The target was a VapC family toxin from a type II toxin-antitoxin system of Sphingomonadales.

Target sequence: MILADSSLWIDHFRKPVPGLLERIESGEIVCHPFVVGELAAGSLHPHHRIILLLRSLRSLNQVSNTDFFDFLEVEELNGRGLGFVDIHLLASIAKTPPAKLWTGDRRLREQAERLGLSFTPD

Starting minibinder sequence: MSESKEEIEETREELEREIQADSKELARLKKEAAEEKDEEKREELKEAIAEIEIRMLLKSRLIKQLANQ

The predicted pose of the binder on its target:
Amino acid sequence: MILADSSLWIDHFRKPVPGLLERIESGEIVCHPFVVGELAAGSLHPHHRIILLLRSLRSLNQVSNTDFFDFLEVEELNGRGLGFVDIHLLASIAKTPPAKLWTGDRRLREQAERLGLSFTPD
Amino acid sequence: MSESKEEIEETREELEREIQADSKELARLKKEAAEEKDEEKREELKEAIAEIEIRMLLKSRLIKQLANQ
């Protein structure tokens, strides 16, 4: 299971991300309610039909507010340049082994690597 | 039951029609991109192509999921 975050989807629409299409076809790519939400809230109108289709992928569960704050504190994620959604994605992945994160954001990838939650394409 | 089966069949047929339309649009855009000499316009065509390719793949995946229900 590989969760592609919003940055990776946006990267793909600007310039194809190697390996993404193959992994969607094989069923390795999962989604997350907050990834869909971020993409739907974006200003890029050409992708609106894709938002409906992304909702059809297998989705990780978002964590509770309690689990979010526990995860944030335990993993020391405050003050590292991560947003609310970034931390939610990591928390959901940590609760869903063997899920890993595929991201185009360097700061998020560094924290995912530190936690052993990063997917590294070949 | 029979209602669920009929709903699945209608959804699958609609997705197949959409893939067919997407395939025709994709072929048209690929031809335009191959003939376009303006680099900026060619990149815009490639972005549209990437969107259609992912859209078609997601629809094909949905059809496979419906067949397994």

All structures and outcomes here were computed rather than measured, with the effect of each change inferred from a prediction of how well the two proteins fit together.

The first trial made Glu47→Arg and Glu51→Asp in the binder's second helix, and the result was predicted to bind the target more loosely than the starting design. Neither version could be placed reliably on the target, so no contacts explained the loss. The starting design remained the parent sequence, the best so far and the basis for the next trial.

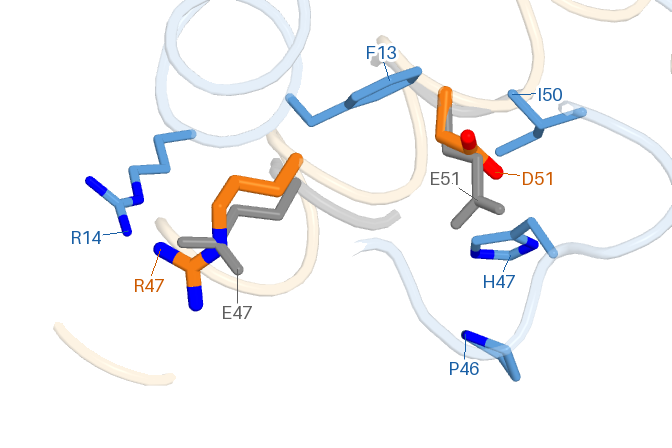
Glu47→Arg and Glu51→Asp are shown near target Phe13, Arg14, Pro46, His47 and Ile50, with old side chains in gray, new ones in orange and target residues in blue. Here and below, any dashes link polar atoms that lie close in one sampled model; the text counts only contacts that most of the models share.

Once Leu58→Met was in the second helix, in trial 2, predicted affinity was lower. Methionine is a more flexible, unbranched counterpart of leucine, but the binder's placement stayed too uncertain to say whether that mattered. Leu58 was retained.

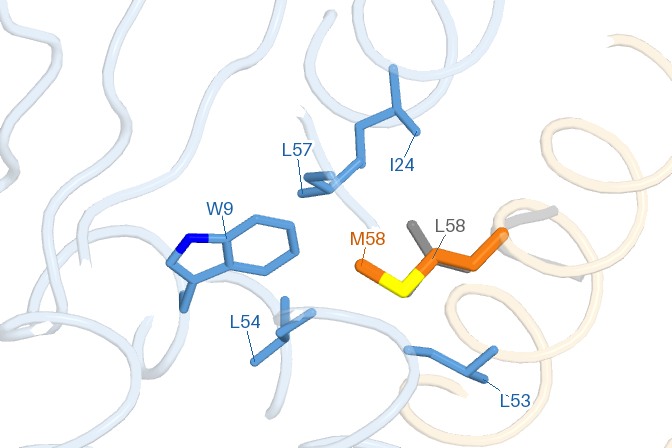
Leu58→Met is shown with target Trp9, Ile24, Leu53, Leu54 and Leu57.

In trial 3, the binder bearing Glu18→Pro in the first helix and Glu51→Ser in the second was expected to stick less well than the parent sequence. Proline lacks the backbone amide hydrogen that helices rely on and may have distorted the first helix. With paired changes and still no dependable binding geometry, the cause remained open, and both were dropped.

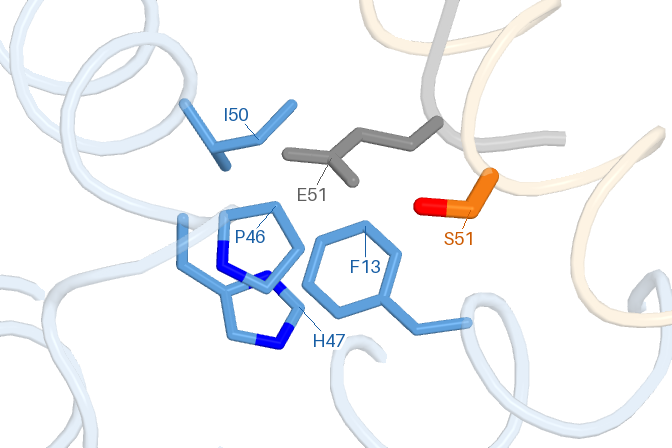
Glu51→Ser is shown with target Phe13, Pro46, His47 and Ile50.

Trial 4 combined Ala48→Asp and Leu57→Ala in the second helix, and this binder was predicted to bind far more tightly. It now settled into a definite position, with Ala57 against the target's Ile24 and Glu25, while Asp48 made no consistent contact. A small side chain at 57 may have helped the helix approach the target, but neither change was tested alone. Both entered the parent sequence.

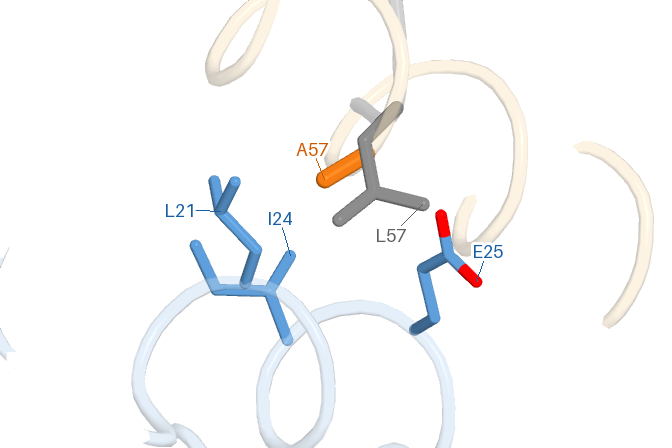
Leu57→Ala is shown with target Leu21, Ile24 and Glu25.

With Glu51→Tyr and Ala57→Leu in the sequence, in trial 5, modelled affinity fell. Glu51 had lain against target Phe13, His47 and Ile50 and formed a hydrogen bond to that histidine. Tyrosine kept those neighbours and reached target Leu44 but lost the bond, while Leu57 added target Leu21. Elsewhere, binder Ile54 traded target Ile50 for Trp9 and Leu21, and binder Leu58 lost target Ile24. The bulkier pair may have disturbed the fit and was discarded, although it showed that leucine at 57 could coexist with a defined interface.

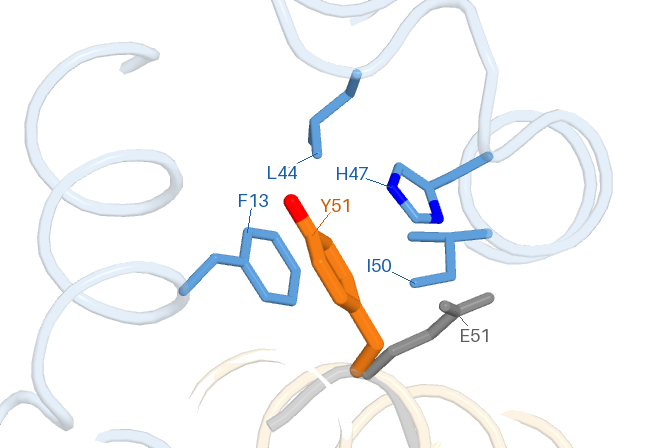
Glu51→Tyr is shown with target Phe13, Leu44, His47 and Ile50.

The binder bearing Glu47→Lys, in trial 6, was predicted to stick about as well as the parent sequence. Glutamate had only grazed target Phe13, and lysine grazed Phe13 and Arg14, with small adjustments nearby. Tolerance of a charge reversal suggested that this position lay at the rim of the interface. Glu47 stayed.

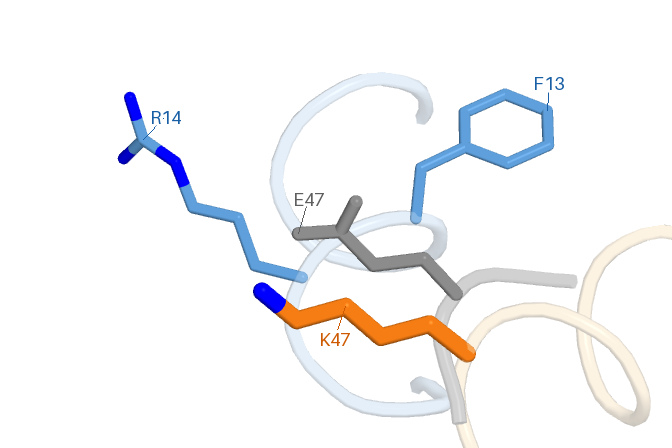
Glu47→Lys is shown with target Phe13 and Arg14.

Trial 7 introduced Glu53→Trp in the second helix, and the computed binding was far looser. Glu53 had rested against target Leu21, whereas the tryptophan variant could no longer be positioned with confidence. The large, rigid ring may not have fitted, since a hydrophobic neighbour does not guarantee room for a bigger hydrophobic side chain. The change was dropped.

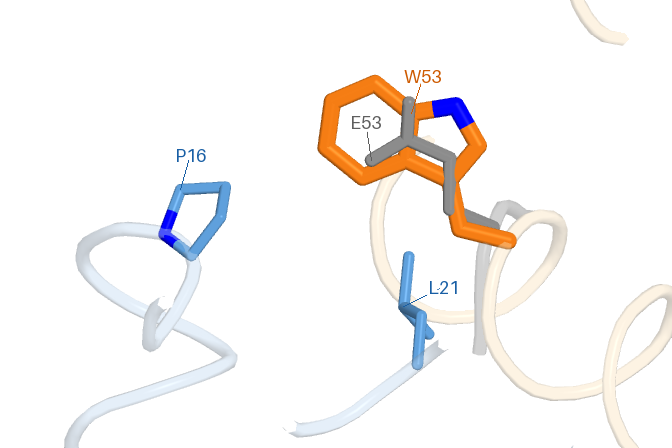
Glu53→Trp is shown with target Pro16 and Leu21.

Once Ala50→Ile and Arg61→Asn were in the second helix, in trial 8, predicted affinity was higher. Ala50 had touched only target Phe13, while isoleucine spread across His12, Phe13 and Pro16. Arg61 had met target Ile24, Gly27 and Leu57 and hydrogen-bonded to the backbone of Ser26, but asparagine kept only Ile24. Binder Glu51 also lost target Phe13. Extra nonpolar burial at 50 plausibly outweighed these losses, though this trial could not separate the changes. Both were carried forward.

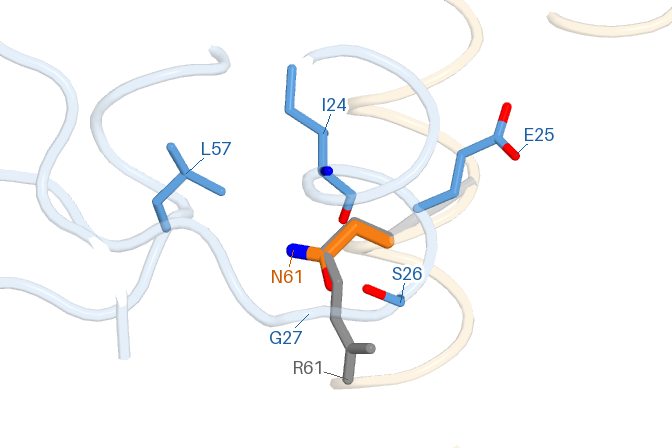
Arg61→Asn is shown with target Ile24, Glu25, Ser26, Gly27 and Leu57.

In trial 9, the binder bearing Leu62→Thr was expected to hold the target about as well as the parent sequence. Leucine, late in the second helix, had leaned on target Ser56, and the shorter threonine found no regular partner. Other contacts shifted both ways: binder Ile54 gained target Leu53, for example, while binder Glu51 lost its hydrogen bond. The leucine's contact seemed dispensable, but the parent sequence was kept.

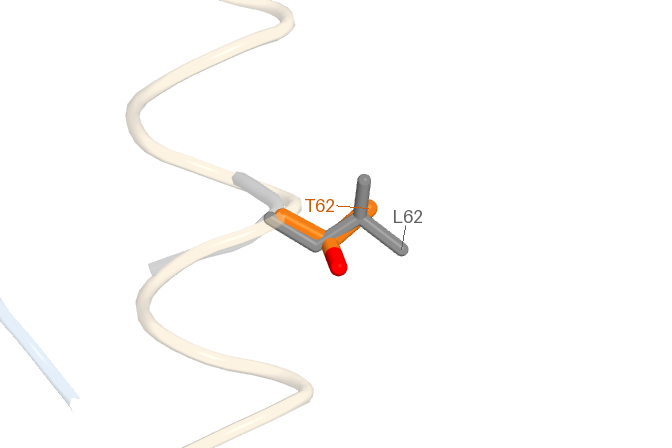
Leu62→Thr is shown with the old binder laid onto the new pose and no target residue close enough to draw.

Trial 10 paired Ala57→Glu with Gln65→Asn, and the binder was predicted to bind far more loosely. Ala57 had nestled against target Ile24 and Glu25, and Gln65 had hydrogen-bonded to the backbone of target Ser56. The variant had no trustworthy placement at all. Glutamate may have brought unwelcome bulk and negative charge beside Glu25, and asparagine, a carbon shorter than glutamine, may have fallen short of the backbone. Either could have been responsible, and neither was kept.

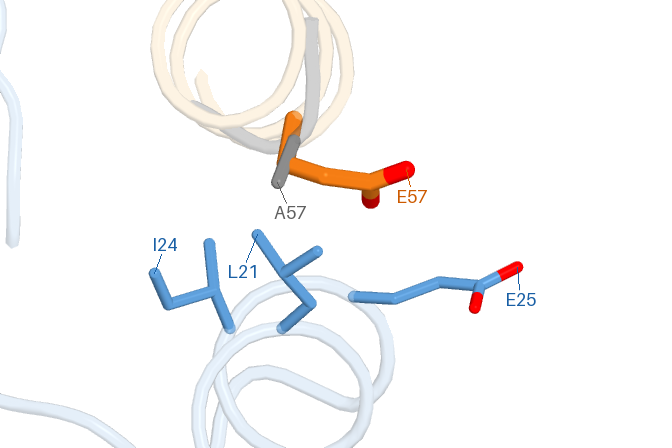
Ala57→Glu is shown with target Leu21, Ile24 and Glu25.

With Glu51→Met alone in trial 11, modelled affinity rose. Methionine gave up the hydrogen bond to target His47, stayed in contact with that residue and target Ile50, and added Phe13. This largely aromatic and aliphatic patch probably suited a flexible nonpolar chain better than a carboxylate, which is costly to remove from water. Met51 joined the parent sequence.

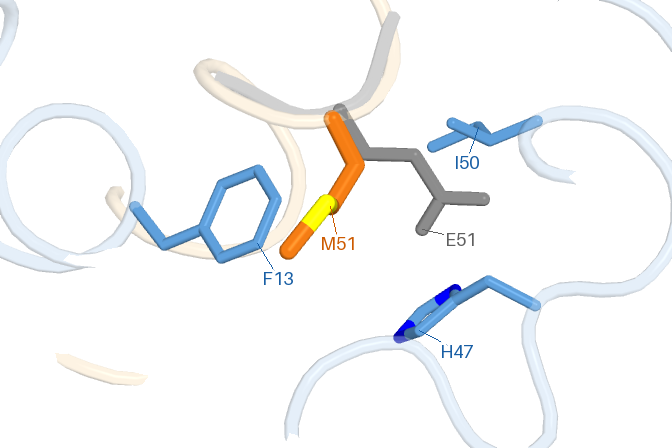
Glu51→Met is shown with target Phe13, His47 and Ile50.

The binder bearing Asp22→His and Glu47→Ala, in trial 12, was predicted to stick less well than the parent sequence. Position 22, in the first helix, had no lasting target contact in either form. Glu47 had none by this stage, and alanine merely brushed target Phe13, His45 and Pro46. The effect may have been indirect: target Arg49 switched its salt bridge from binder Glu18 to Asp48, and binder Met51 exchanged target His47 for Arg49 and Leu53. Both changes were set aside.

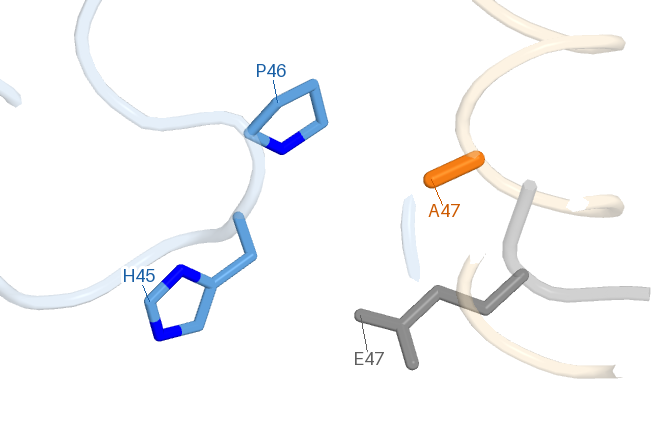
Glu47→Ala is shown with target His45 and Pro46.

Trial 13 made Leu58→Gly and Leu62→Phe, and predicted binding was far looser. Leu58 had sat within a hydrophobic cluster of target Ile24, Leu53, Leu54 and Leu57, of which glycine only skimmed Ile24. Phe62 lost the contact with target Ser56, and the whole binder shifted. Glycine both removes the side chain and destabilizes helices, making it the likelier cause given the earlier tolerance of threonine at 62, though phenylalanine could have contributed. Both leucines stayed.

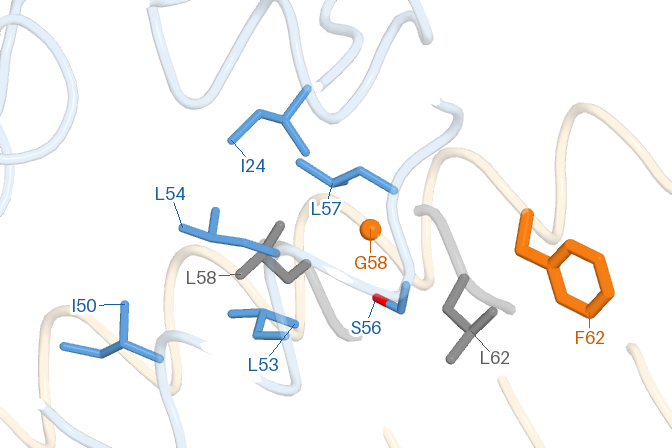
Leu58→Gly and Leu62→Phe are shown with target Ile24, Ile50, Leu53, Leu54, Ser56 and Leu57.

Once Glu40→Lys was in the sequence, in trial 14, expected affinity was essentially unchanged. Neither side chain engaged the target from this site early in the second helix, which probably explained why reversing the charge mattered so little. The change was not adopted.

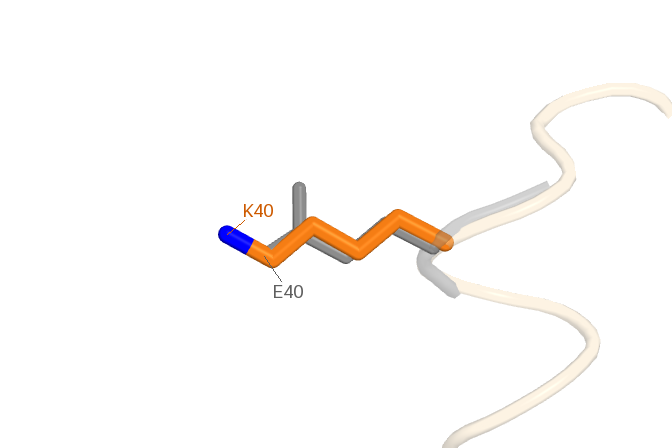
Glu40→Lys is shown with no target residue near enough to draw.

In trial 15, the binder bearing Met51→Ala was modelled as sticking less well than the parent sequence. Methionine had reached target Phe13, His47 and Ile50, whereas alanine made only glancing contact with Ile50 and Leu53. Binder Arg55 also lost target Arg49 and Ile50, and binder Glu18 lost its salt bridge. Being nonpolar was apparently insufficient without the length to reach the patch, and Met51 was retained.

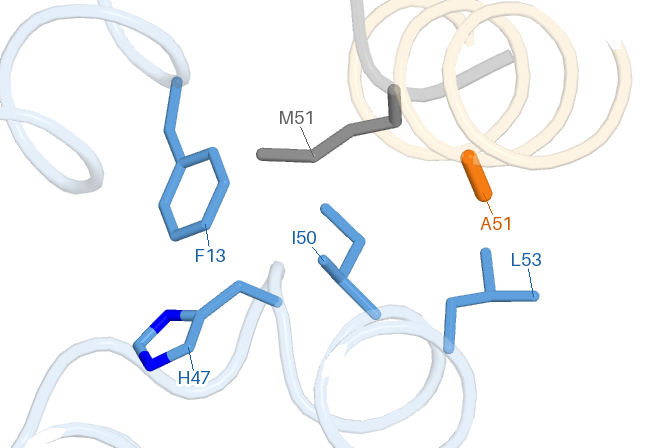
Met51→Ala is shown with target Phe13, His47, Ile50 and Leu53.

Trial 16 placed Arg55→Asp in the second helix, and the binder was predicted to bind far more loosely. Arginine had stretched along target Arg49, Ile50 and Leu53, but aspartate reached only Leu53. The binder shifted, its Glu18 lost the salt bridge to Arg49, and its Leu58 lost target Leu54. An acid might have seemed a natural partner for Arg49, yet arginine's long aliphatic stem probably supplied packing that the short, less helix-friendly aspartate could not. Arg55 stayed.

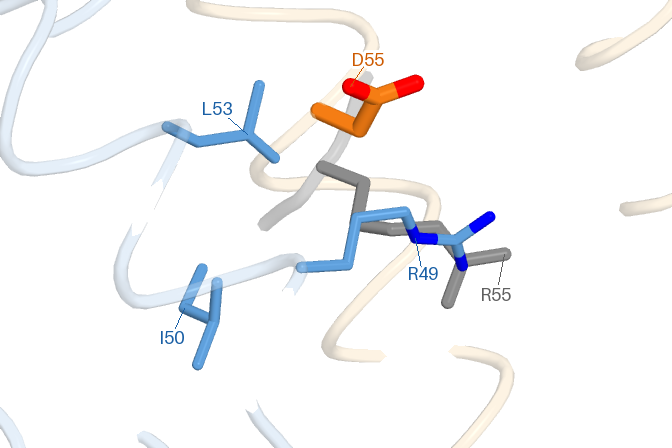
Arg55→Asp is shown with target Arg49, Ile50 and Leu53.

With Asn61→Arg in trial 17, predicted affinity was about the same. Asparagine had touched only target Ile24, and arginine added Glu25, Ser26, Gly27 and Leu57 without evident benefit. Because this reversed half of trial 8, it suggested that Ala50→Ile had supplied that earlier gain, although Met51 had arrived in between. Asn61 was kept.

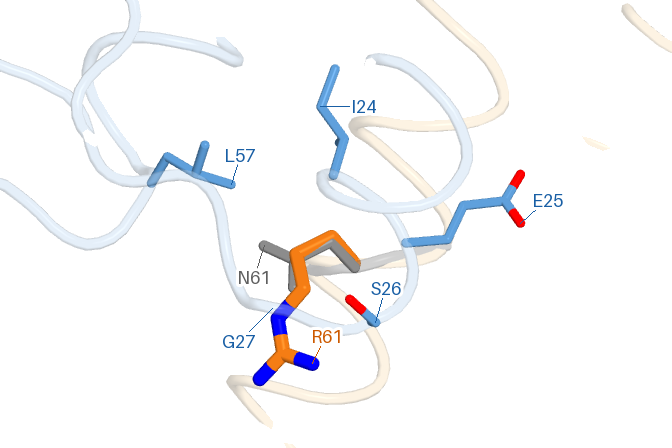
Asn61→Arg is shown with target Ile24, Glu25, Ser26, Gly27 and Leu57.

The best design overall was the one from trial 11, carrying Ala48→Asp, Ala50→Ile, Glu51→Met, Leu57→Ala and Arg61→Asn. It had a confidently modelled interface and was predicted to bind far more tightly than the starting design.

Final sequence: MSESKEEIEETREELEREIQADSKELARLKKEAAEEKDEEKREELKEDIIMIEIRMALKSNLIKQLANQ

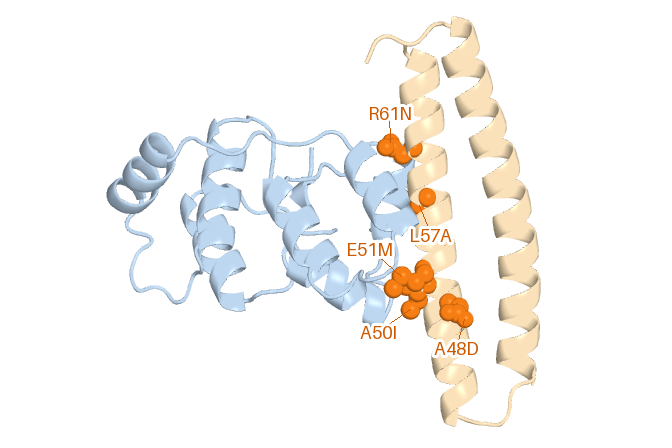
The whole final complex is shown with the target in pale blue, the binder in pale orange and side chains that differ from the start as orange spheres.

Against this target, the predictions favored a helix presenting a largely nonpolar face with closely matched side-chain sizes. Binder Ile50 and Ile54 covered target His12 and Phe13, and a long, flexible methionine at 51, the clearest individual gain, reached target Phe13, His47 and Ile50. Further along, the favored design had a long arginine at 55 against target Arg49, Ile50 and Leu53, a small alanine at 57 beside target Ile24 and Glu25, and a leucine at 58 in the cluster of target Ile24, Leu53, Leu54 and Leu57. Polar contacts bordered this face: binder Glu18 formed a salt bridge with target Arg49, and binder Lys64 and Gln65 hydrogen-bonded to the backbones of target Glu25 and Ser56, respectively, though none of these was tested alone.

Binder positions 40, 47, 61 and 62 each tolerated the single change tried there. The predictions disfavored alanine at 51, tryptophan at 53 and aspartate at 55. With less certainty, because each came with a second change, they also argued against proline at 18, glutamate at 57, glycine at 58 and a shorter side chain at 65.